# Reshaping a minibinder against a Bacteroidota leucine-rich repeat protein

The target is a leucine-rich repeat domain-containing protein from Bacteroidota.

Target sequence: MPRNKKYWKRRFGAAETTAYYHHFDLRPIPDLDDEGLAYLLTNVKGVNMLDLNETEITNTSIALLTKLEYVNELRLKGCTEIDNDCIADLNKITSLQFLHVKNTGITIDGILQLTALTKLTTILFSNDDNKDVKEKMLLLKAMLPNCSFAINSIPYIFEEEY

Starting binder: QKDFFYEVISLLIEFFDFEGTDEFDDMLEGIKESDGDPEKDLPYFIFILKILYKAAERDPDYKGSKELEQILKFLLKELEEEKKKEKKKQ

Modelled complex:
Amino acid sequence: MPRNKKYWKRRFGAAETTAYYHHFDLRPIPDLDDEGLAYLLTNVKGVNMLDLNETEITNTSIALLTKLEYVNELRLKGCTEIDNDCIADLNKITSLQFLHVKNTGITIDGILQLTALTKLTTILFSNDDNKDVKEKMLLLKAMLPNCSFAINSIPYIFEEEY
Amino acid sequence: QKDFFYEVISLLIEFFDFEGTDEFDDMLEGIKESDGDPEKDLPYFIFILKILYKAAERDPDYKGSKELEQILKFLLKELEEEKKKEKKKQ
């Protein structure tokens, strides 16, 4: 059963009036869902570091984030209901500099579509399909030449960097 | 050399308190699993330091960030020089 606005209001009280967060850490709320995030973002205009690791949000919440003035760092590690269907919305958050999507349904093929995120300097993701990984990483390097990549928590070191 | 750079990077992560995130700890764990080959470890240390440098660079409220940037830049230079020396030995 989705938790509604009344549930979240009862749990957290009146909506916070803070408009800008340096670090909005929501990891202490592992049952946070799309309704809960919408409630907590009621008065929020911008977030430097948004940490949603291991929460119950879905692709719907990524669309919510597109309404913010900025999100500079987004952590979605272990959000298993997030997958490549959010890529179009992620690509609208053009302020992103850091993206952590390890243990989500986002794949290297989805990351290759993030063509508008030219400020990204770091992407941490999972990939369990070994087909053409080297070729796809070269495409990522061409798309984001100043970006560092880690696959399954292991730095991806391009051959010329050895 | 591995123990020295590992200790320095671990101290930098703790000292700067990059908002208590666990991605650096995860990557340091990957270095432990690398069998201790310095040639394989130096690119990983450089990788982690580059991410720390970029994180320090983009934090507008971070106290002492100019000094932090200089320290990280120096360490990156030293690691790149050490990587060159390791290549020449081969």
């Amino acid at each position: 059963m989705p938790r509604n606005k009344k549930y979240w209001k009862r749990r957290f009280g009146a909506a916070e009036t803070t408009a800008y967060y340096h670090h909005f850490d929501l990891r202490p709320i592992p049952d946070l869902d799309d309704e809960g995030l919408a409630y907590l973002l009621t008065n929020v205009k911008g977030v430097n570091m948004l940490d949603l690791n291991e929460t119950e949000i879905t692709n719907t919440s990524i669309a919510l984030l597109t309404k913010l003035e900025y999100v500079n760092e987004l952590r979605l590690k272990g959000c298993t209901e997030i997958d490549n269907d959010c890529i179009a919305d992620l690509n609208k958050i053009t302020s992103l500099q850091f993206l952590h999507v390890k243990n989500t349904g986002i794949t290297i093929d989805g990351i290759l579509q993030l063509t508008a995120l030219t400020k990204l300097t770091t992407i941490l993701f999972s990939n369990d399909d070994n087909k053409d990984v080297k070729e796809k990483m070269l495409l990522l390097k061409a798309m984001l030449p100043n970006c560092s990549f880690a696959i399954n928590s292991i730095p991806y070191i391009f051959e010329e960097e050895y | 050399q591995k123990d020295f750079f590992y200790e320095v990077i671990s101290l930098l992560i703790e000292f700067f308190d990059f908002e208590g995130t666990d991605e650096f700890d995860d990557m340091l764990e990957g270095i432990k699993e690398s069998d201790g080959d310095p040639e394989k470890d130096l690119p990983y240390f450089i990788f982690i330091l580059k991410i720390l440098y970029k994180a320090a660079e983009r934090d507008p409220d971070y106290k002492g960030s100019k000094e932090l940037e200089q320290i990280l830049k120096f360490l990156l230079k030293e690691l790149e020089e050490e990587k060159k020396k390791e290549k020449k030995k081969q």

All structures and outcomes described here are computed predictions, untested at the bench.

## Step 1: Pro43→Tyr

Pro43, in the binder's helix 3, rests against target Ile157 and Tyr162. With tyrosine here, the complex is likely about as tight as with the starting design. The ring keeps both partners, touches target Glu161 and hydrogen-bonds to its backbone, but binder Lys83 loses its own bond to that backbone. One bond may simply replace the other, and the swap is not kept.

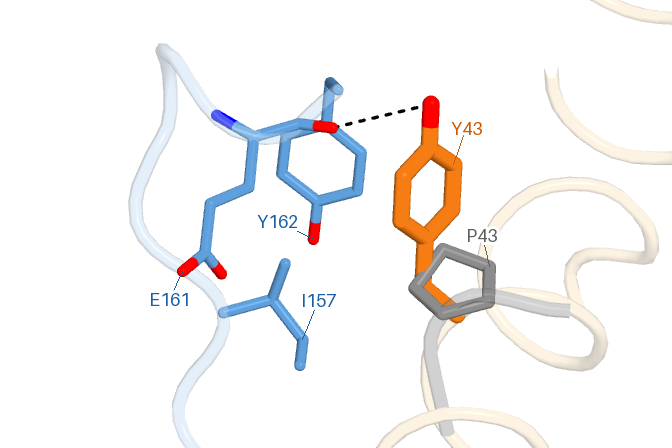
Pro43→Tyr, with the old side chain gray, the new one orange, and target Ile157, Glu161 and Tyr162 blue. The close-ups each come from a single predicted structure, whose polar contacts are dashed; the description keeps to bonds found in a majority of the models.

## Step 2: Glu23→Thr and Arg58→Gln

Glu23 in helix 2 forms a salt bridge with target Arg75 and touches Phe98, while Arg58 in helix 3 pairs with target Glu73. The predicted consequence of these swaps is that binding worsens. Thr23 contacts target Phe98, His100 and Leu124, and Gln58 hydrogen-bonds to target Gln97. These neutral contacts probably cannot replace the lost salt bridges, so the starting design stays.

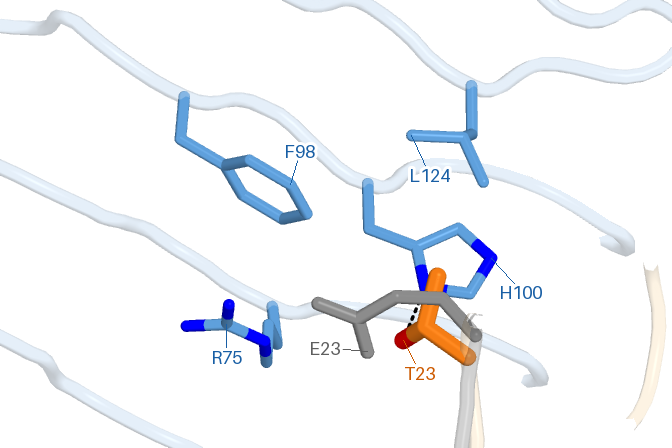
Glu23→Thr beside target Arg75, Phe98, His100 and Leu124.

## Step 3: Phe24→Leu and Ile51→Met

Phe24 in helix 2 has no lasting contact with the target, and Ile51 in helix 3 leans on target Thr122. If both swaps are introduced, the predicted verdict for binding is essentially no change. Leu24 still has no partner and Met51 still meets Thr122, suggesting that both sites tolerate another hydrophobic side chain. Neither swap is kept.

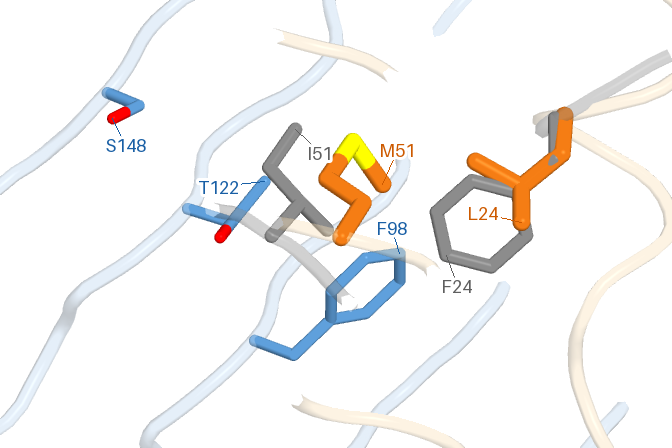
Ile51→Met and Phe24→Leu with target Phe98, Thr122 and Ser148.

## Step 4: Met27→Leu

Met27 in helix 2 only grazes target Ala150 and Ser153. According to the prediction, the leucine variant binds better than the starting design. Leu27 settles against target Leu124, Ser153 and Pro155. Its branched, less flexible side chain probably fits this largely nonpolar patch more snugly, and the swap is carried forward.

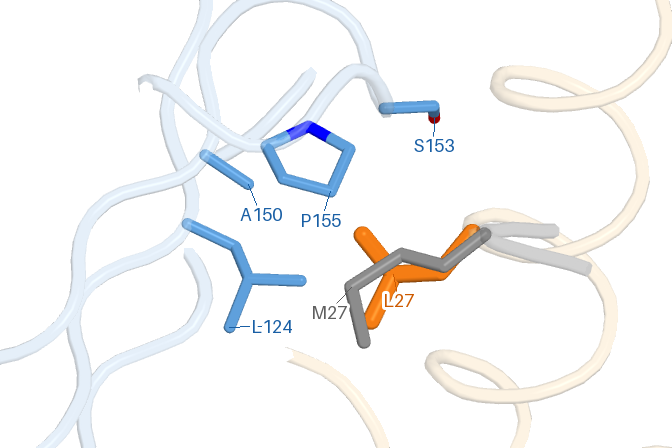
Met27→Leu among target Leu124, Ala150, Ser153 and Pro155.

## Step 5: Tyr44→Gln and Lys54→Trp

In helix 3, Tyr44 lies over target Pro155 and Ile157, and Lys54 brushes target Thr121. The complex bearing these swaps is likely looser than with the best design so far. Gln44 keeps its partners and bonds to the Pro155 backbone, while Trp54 reaches target Glu73 and Phe98. Binder Glu19, however, lets go of target His22 and His23. Either the missing ring at 44 or the added bulk at 54 could be responsible.

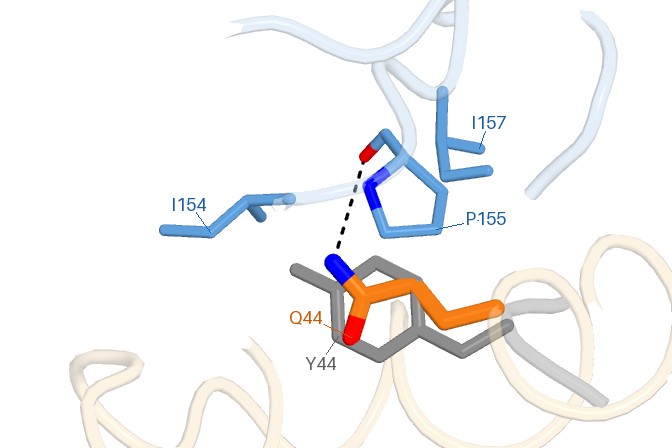
Tyr44→Gln beside target Ile154, Pro155 and Ile157.

## Step 6: Asp22→Ser, Ile31→Glu and Tyr44→Gln

Asp22 in helix 2 pairs with target Arg27 and hydrogen-bonds to Asn53. Binder Ile31 and Tyr44 both touch target Pro155, with Tyr44 also covering Ile157. Here the computed consequence is much weaker binding. Ser22 retains only Asn53, Glu31 disengages, Gln44 retains only Pro155, and the binder shifts. Losing a salt bridge while making a hydrophobic patch polar plausibly compounds the damage.

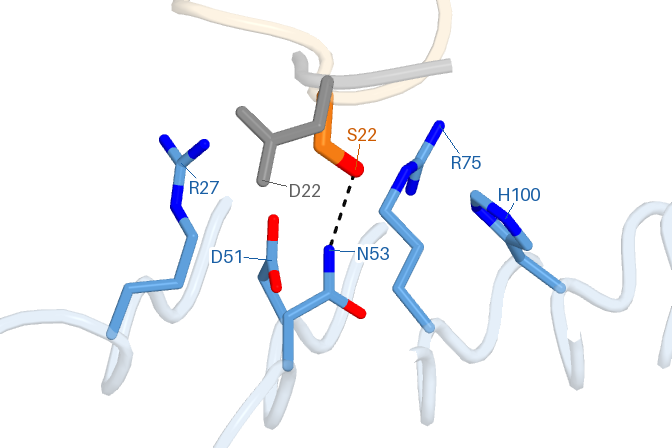
Asp22→Ser near target Arg27, Asn53 and Arg75.

## Step 7: Asp26→Tyr and Lys54→Val

Asp26 in helix 2 forms a salt bridge with target Lys77, while binder Lys54 just reaches target Thr121. If these swaps go in, the expected verdict is impaired binding. Tyr26 lies against target Lys77 and Ser153, and Val54 against target Gln97 and Thr121. The binder moves, and its Glu19 loses contacts with target His22, His23 and Met49. The new packing seems a poor exchange for the charge pair and loop contacts.

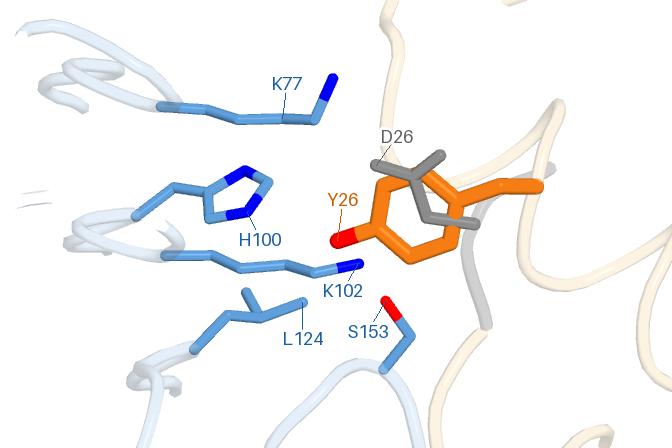
Asp26→Tyr near target Lys77, Lys102 and Ser153.

## Step 8: Glu19→Trp, Asp26→Leu and Lys87→Trp

The binder's loop residue Glu19 bonds to target His22 and His23 and touches Met49. Asp26 pairs with target Lys77, and Lys87 in helix 4 bonds to the backbone of target Tyr162. This variant is predicted to bind worse than the best design so far. Neither tryptophan finds a stable partner, Leu26 meets target Leu124 and Ser153, and the binder repositions. The lost polar interactions probably outweigh the added hydrophobic contact.

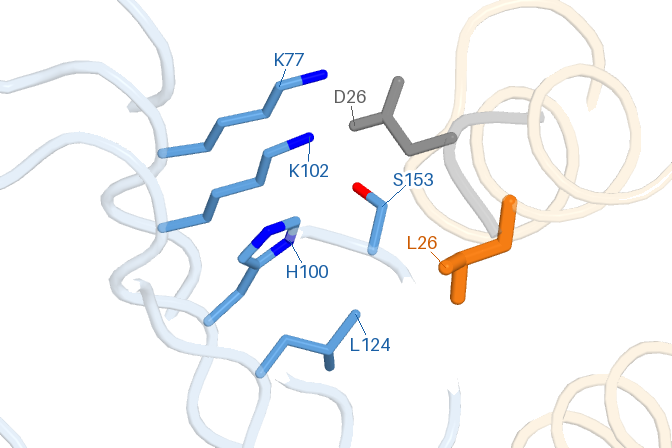
Asp26→Leu near target Lys77, Leu124 and Ser153.

## Step 9: Gly20→Tyr, Ser34→Met and Lys40→Tyr

In the binder's loops, Gly20 bonds through its backbone to target Arg27, and Ser34 skims target Ile154. Lys40 in helix 3 touches target Tyr162. The resulting complex is likely looser than with the best design so far. Those contacts all survive, and Tyr20 adds target His23, but binder Glu19 loses target His22 and Met49. Replacing the flexible glycine may disturb that loop, though its effect is not isolated.

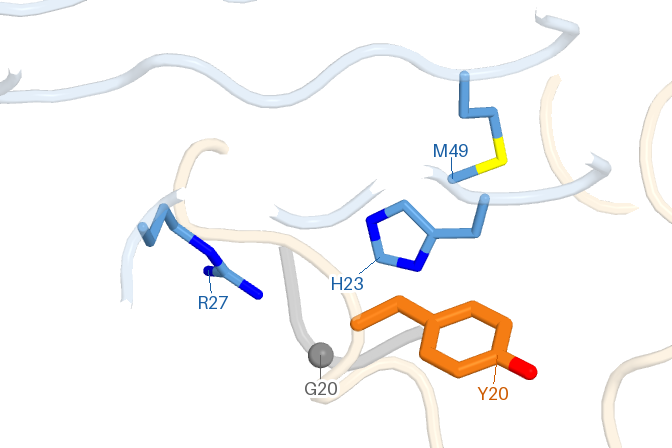
Gly20→Tyr with target His23, Arg27 and Met49.

## Step 10: Leu27→Thr, Pro43→Met and Lys83→Asn

Leu27 sits against target Leu124, Ser153 and Pro155, and Pro43 against target Ile157 and Tyr162. Lys83 in helix 4 bonds to the backbone of target Glu161. The modelled consequence is that binding weakens. Thr27 keeps only Pro155, Met43 trades Tyr162 for Glu161, and Asn83 loses touch. The shorter side chains at 27 and 83 probably lack the reach, and binder Glu19 also releases the target histidines.

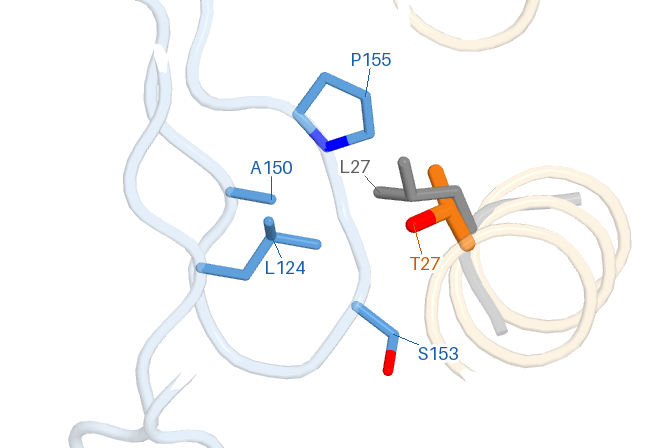
Leu27→Thr among target Leu124, Ser153 and Pro155.

## Step 11: Ile31→Val, Phe47→Trp and Asp59→His

Ile31 in helix 2 touches target Pro155, and Phe47 in helix 3 covers target Ser148, Phe149, Ala150 and Pro155. The loop residue Asp59 bonds to target His22. With all three swaps introduced, the predicted verdict is improved binding. Val31 keeps Pro155, Trp47 extends to target Ile157, and His59 now touches target Met49 and bonds to Glu73. The broader ring may help, as may replacing an acid near Glu73, but the credit cannot be divided. All three go forward.

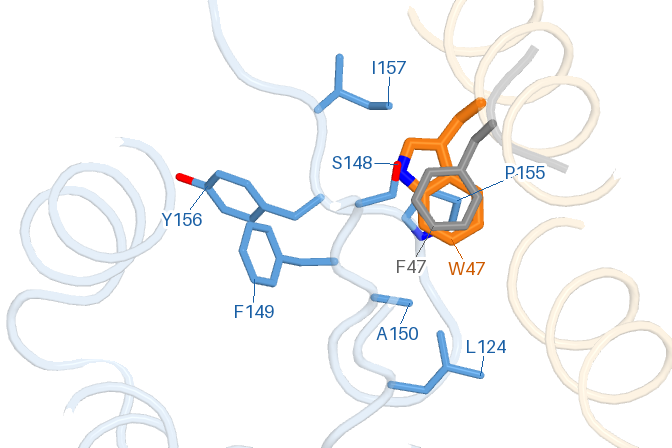
Phe47→Trp over target Ser148, Phe149, Ala150, Pro155 and Ile157.

## Step 12: Glu39→Lys and His59→Phe

Glu39 in helix 3 makes glancing contact with target Tyr162, while His59 engages target Met49 and Glu73. According to the prediction, this variant binds far worse than the best design so far. It cannot be placed reliably on the target, so there are no new contacts to interpret. Phenylalanine cannot make histidine's hydrogen bond, which may matter, but so may the charge reversal at 39.

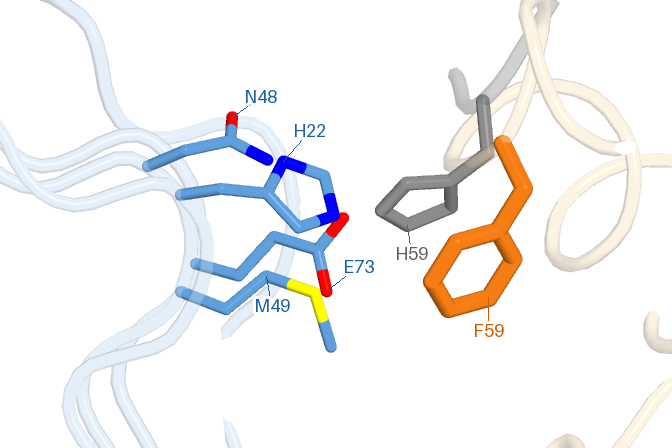
His59→Phe, overlaid on the earlier design's pose, with target His22, Met49 and Glu73.

## Step 13: Leu27→Pro, Arg58→Phe and Lys87→Asp

Leu27 now touches target Ser153, and Lys87 bonds to the backbone of target Tyr162. Arg58 pairs with target Glu73 and lies along Gln97 and Phe98. The complex with these swaps is likely far looser than with the best design so far. No dependable bound arrangement emerges. Proline may disrupt helix 2, on top of the loss of arginine's charge.

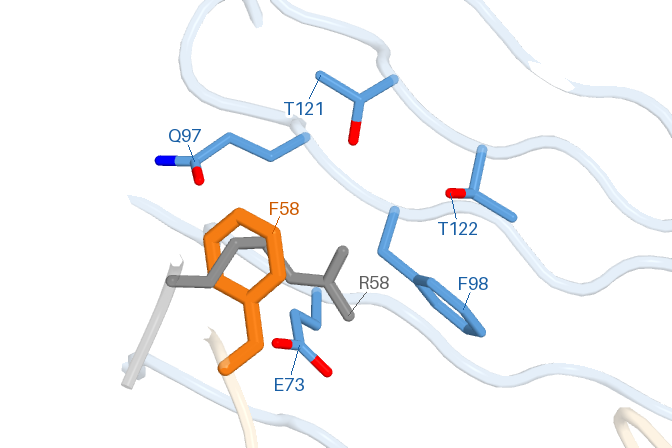
Arg58→Phe with target Glu73, Gln97 and Phe98.

## Step 14: Glu39→Gln and Arg58→Phe

Glu39 scarcely reaches target Tyr162, and Arg58, while paired with target Glu73, sits near the like-charged target Arg75. The predicted consequence of this pair is weaker binding. Gln39 has no persistent partner, and Phe58 touches only target Gln97. Arginine's salt bridge and packing are probably worth more than any relief from repulsion.

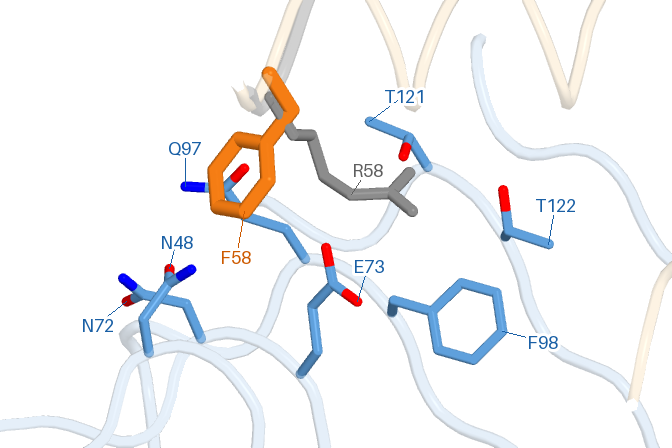
Arg58→Phe near target Glu73, Gln97, Phe98 and Thr121.

## Step 15: Glu23→Val and Lys83→Trp

Glu23 pairs with target Arg75 and touches Phe98 and Leu124. Lys83 bonds to the backbone of target Glu161 and leans on Tyr162. If both are swapped, the computed verdict is severely impaired binding. Val23 keeps the nonpolar contacts and Trp83 keeps Tyr162, but the salt bridge and hydrogen bond vanish. Binder Asp22, Leu27 and Val31 also lose contacts, suggesting that helix 2 sits less securely.

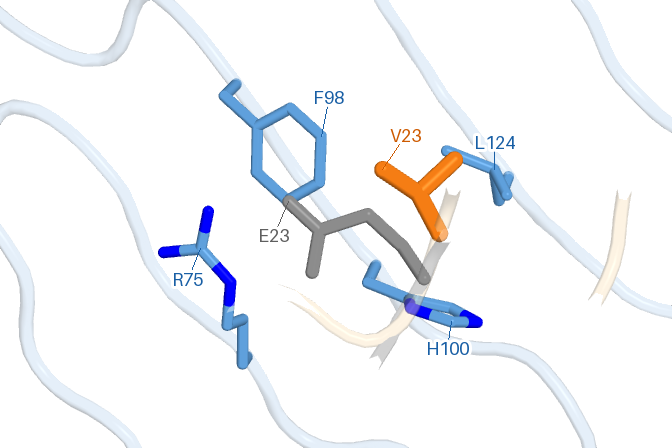
Glu23→Val beside target Arg75, Phe98 and Leu124.

## Step 16: Leu52→Met and Gln70→Lys

Neither Leu52 in helix 3 nor Gln70 in helix 4 makes sustained contact with the target. The prediction has this variant binding better than the best design so far. The new residues also stay out of contact, so nothing directly explains the gain. Binder Glu19 regains its bond to target His22 while leaving His23, and binder Asp22 pairs with target Lys77, perhaps through a subtle adjustment of the helices. Both swaps are kept.

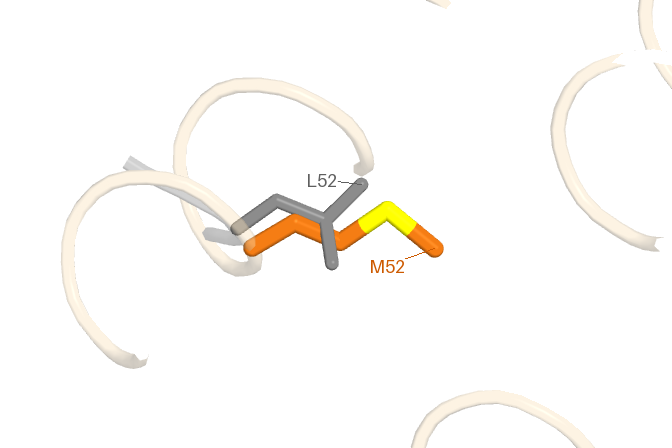
Leu52→Met, with no target residue near enough to draw.

## Step 17: Gly20→Tyr, Tyr44→Gln and Arg58→Lys

Gly20 bonds to target Arg27, Tyr44 covers target Ile154, Pro155 and Ile157, and Arg58 engages target Glu73, Gln97 and Phe98. This complex is likely looser than with the best design so far. Tyr20 adds a bond to target His23, Gln44 one to the Pro155 backbone, and Lys58 one to Gln97 while keeping the salt bridge. Yet their packing no longer includes Ile154 or Phe98, and binder Glu19 leaves target His22 and Met49. The extra hydrogen bonds apparently do not compensate.

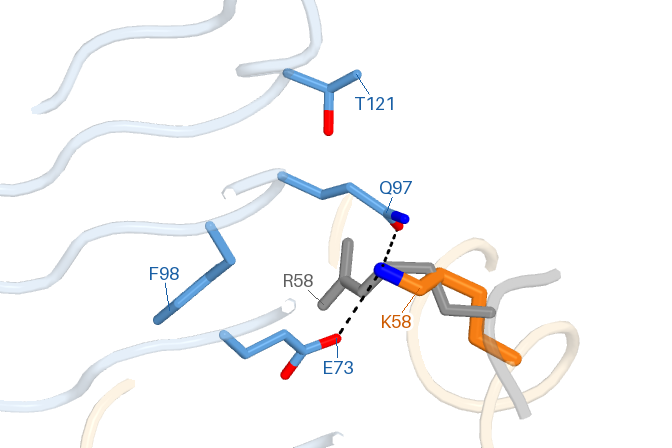
Arg58→Lys with target Glu73, Gln97 and Phe98.

## Step 18: Asp26→Glu and Tyr44→Gln

Asp26 pairs with target Lys77, and Tyr44 spans target Ile154, Pro155 and Ile157. The expected consequence of these swaps is poorer binding. Glu26 keeps Lys77 and adds target Lys102 and Ser153, but Gln44 holds only Ile157, and binder Asp22 loses target Asn53 and Lys77. Lost aromatic packing is a plausible cause, although the longer acid may also compete with Asp22.

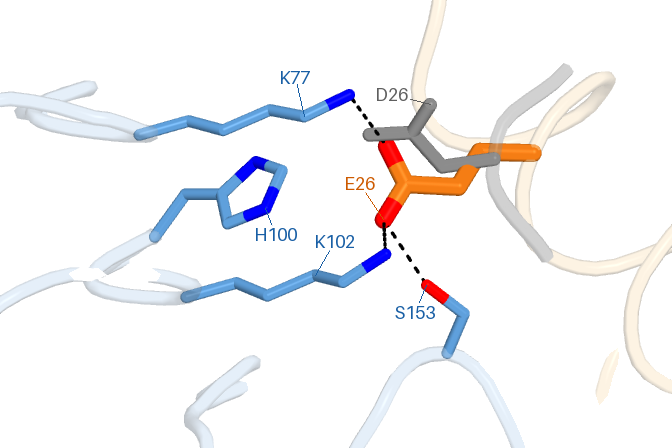
Asp26→Glu near target Lys77, Lys102 and Ser153.

## The final design and what the target wants

The best design overall comes from step 16 and carries Met27→Leu, Ile31→Val, Phe47→Trp, Leu52→Met, Asp59→His and Gln70→Lys. It is predicted to bind far better than the starting design, with a confidently modelled interface.

Final binder: QKDFFYEVISLLIEFFDFEGTDEFDDLLEGVKESDGDPEKDLPYFIWILKIMYKAAERHPDYKGSKELEKILKFLLKELEEEKKKEKKKQ

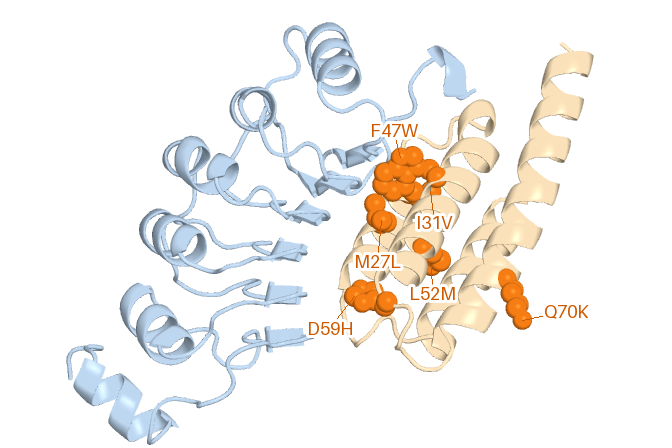
The final complex, with the target pale blue, the binder pale orange and the changed side chains as orange spheres.

The predictions favor hydrophobic cover for the target's stretch from Ser148 to Ile157, supplied by aromatic rings at binder positions 44 and 47 and aliphatic side chains at 27 and 31. Of the retained swaps, only Leu27 shows its benefit alone. Val31, Trp47 and His59 succeed as a group, as do Met52 and Lys70 away from the interface.

Beside that patch, the predictions favor matched charges: acids at binder positions 22, 23 and 26 facing target Arg75 and Lys77, and Arg58 with a hydrogen-bonding His59 facing target Glu73. At the edges, they favor keeping the binder's Glu19 and Gly20 against target His22, Met49 and Arg27, and Lys83 within reach of the backbone of target Glu161.

The changes to avoid, all judged from combined swaps, are trading salt bridges for neutral contacts, putting glutamine at 44, crowding the loop at 19 and 20 with aromatic rings, and placing proline or polar side chains at the hydrophobic positions of helix 2.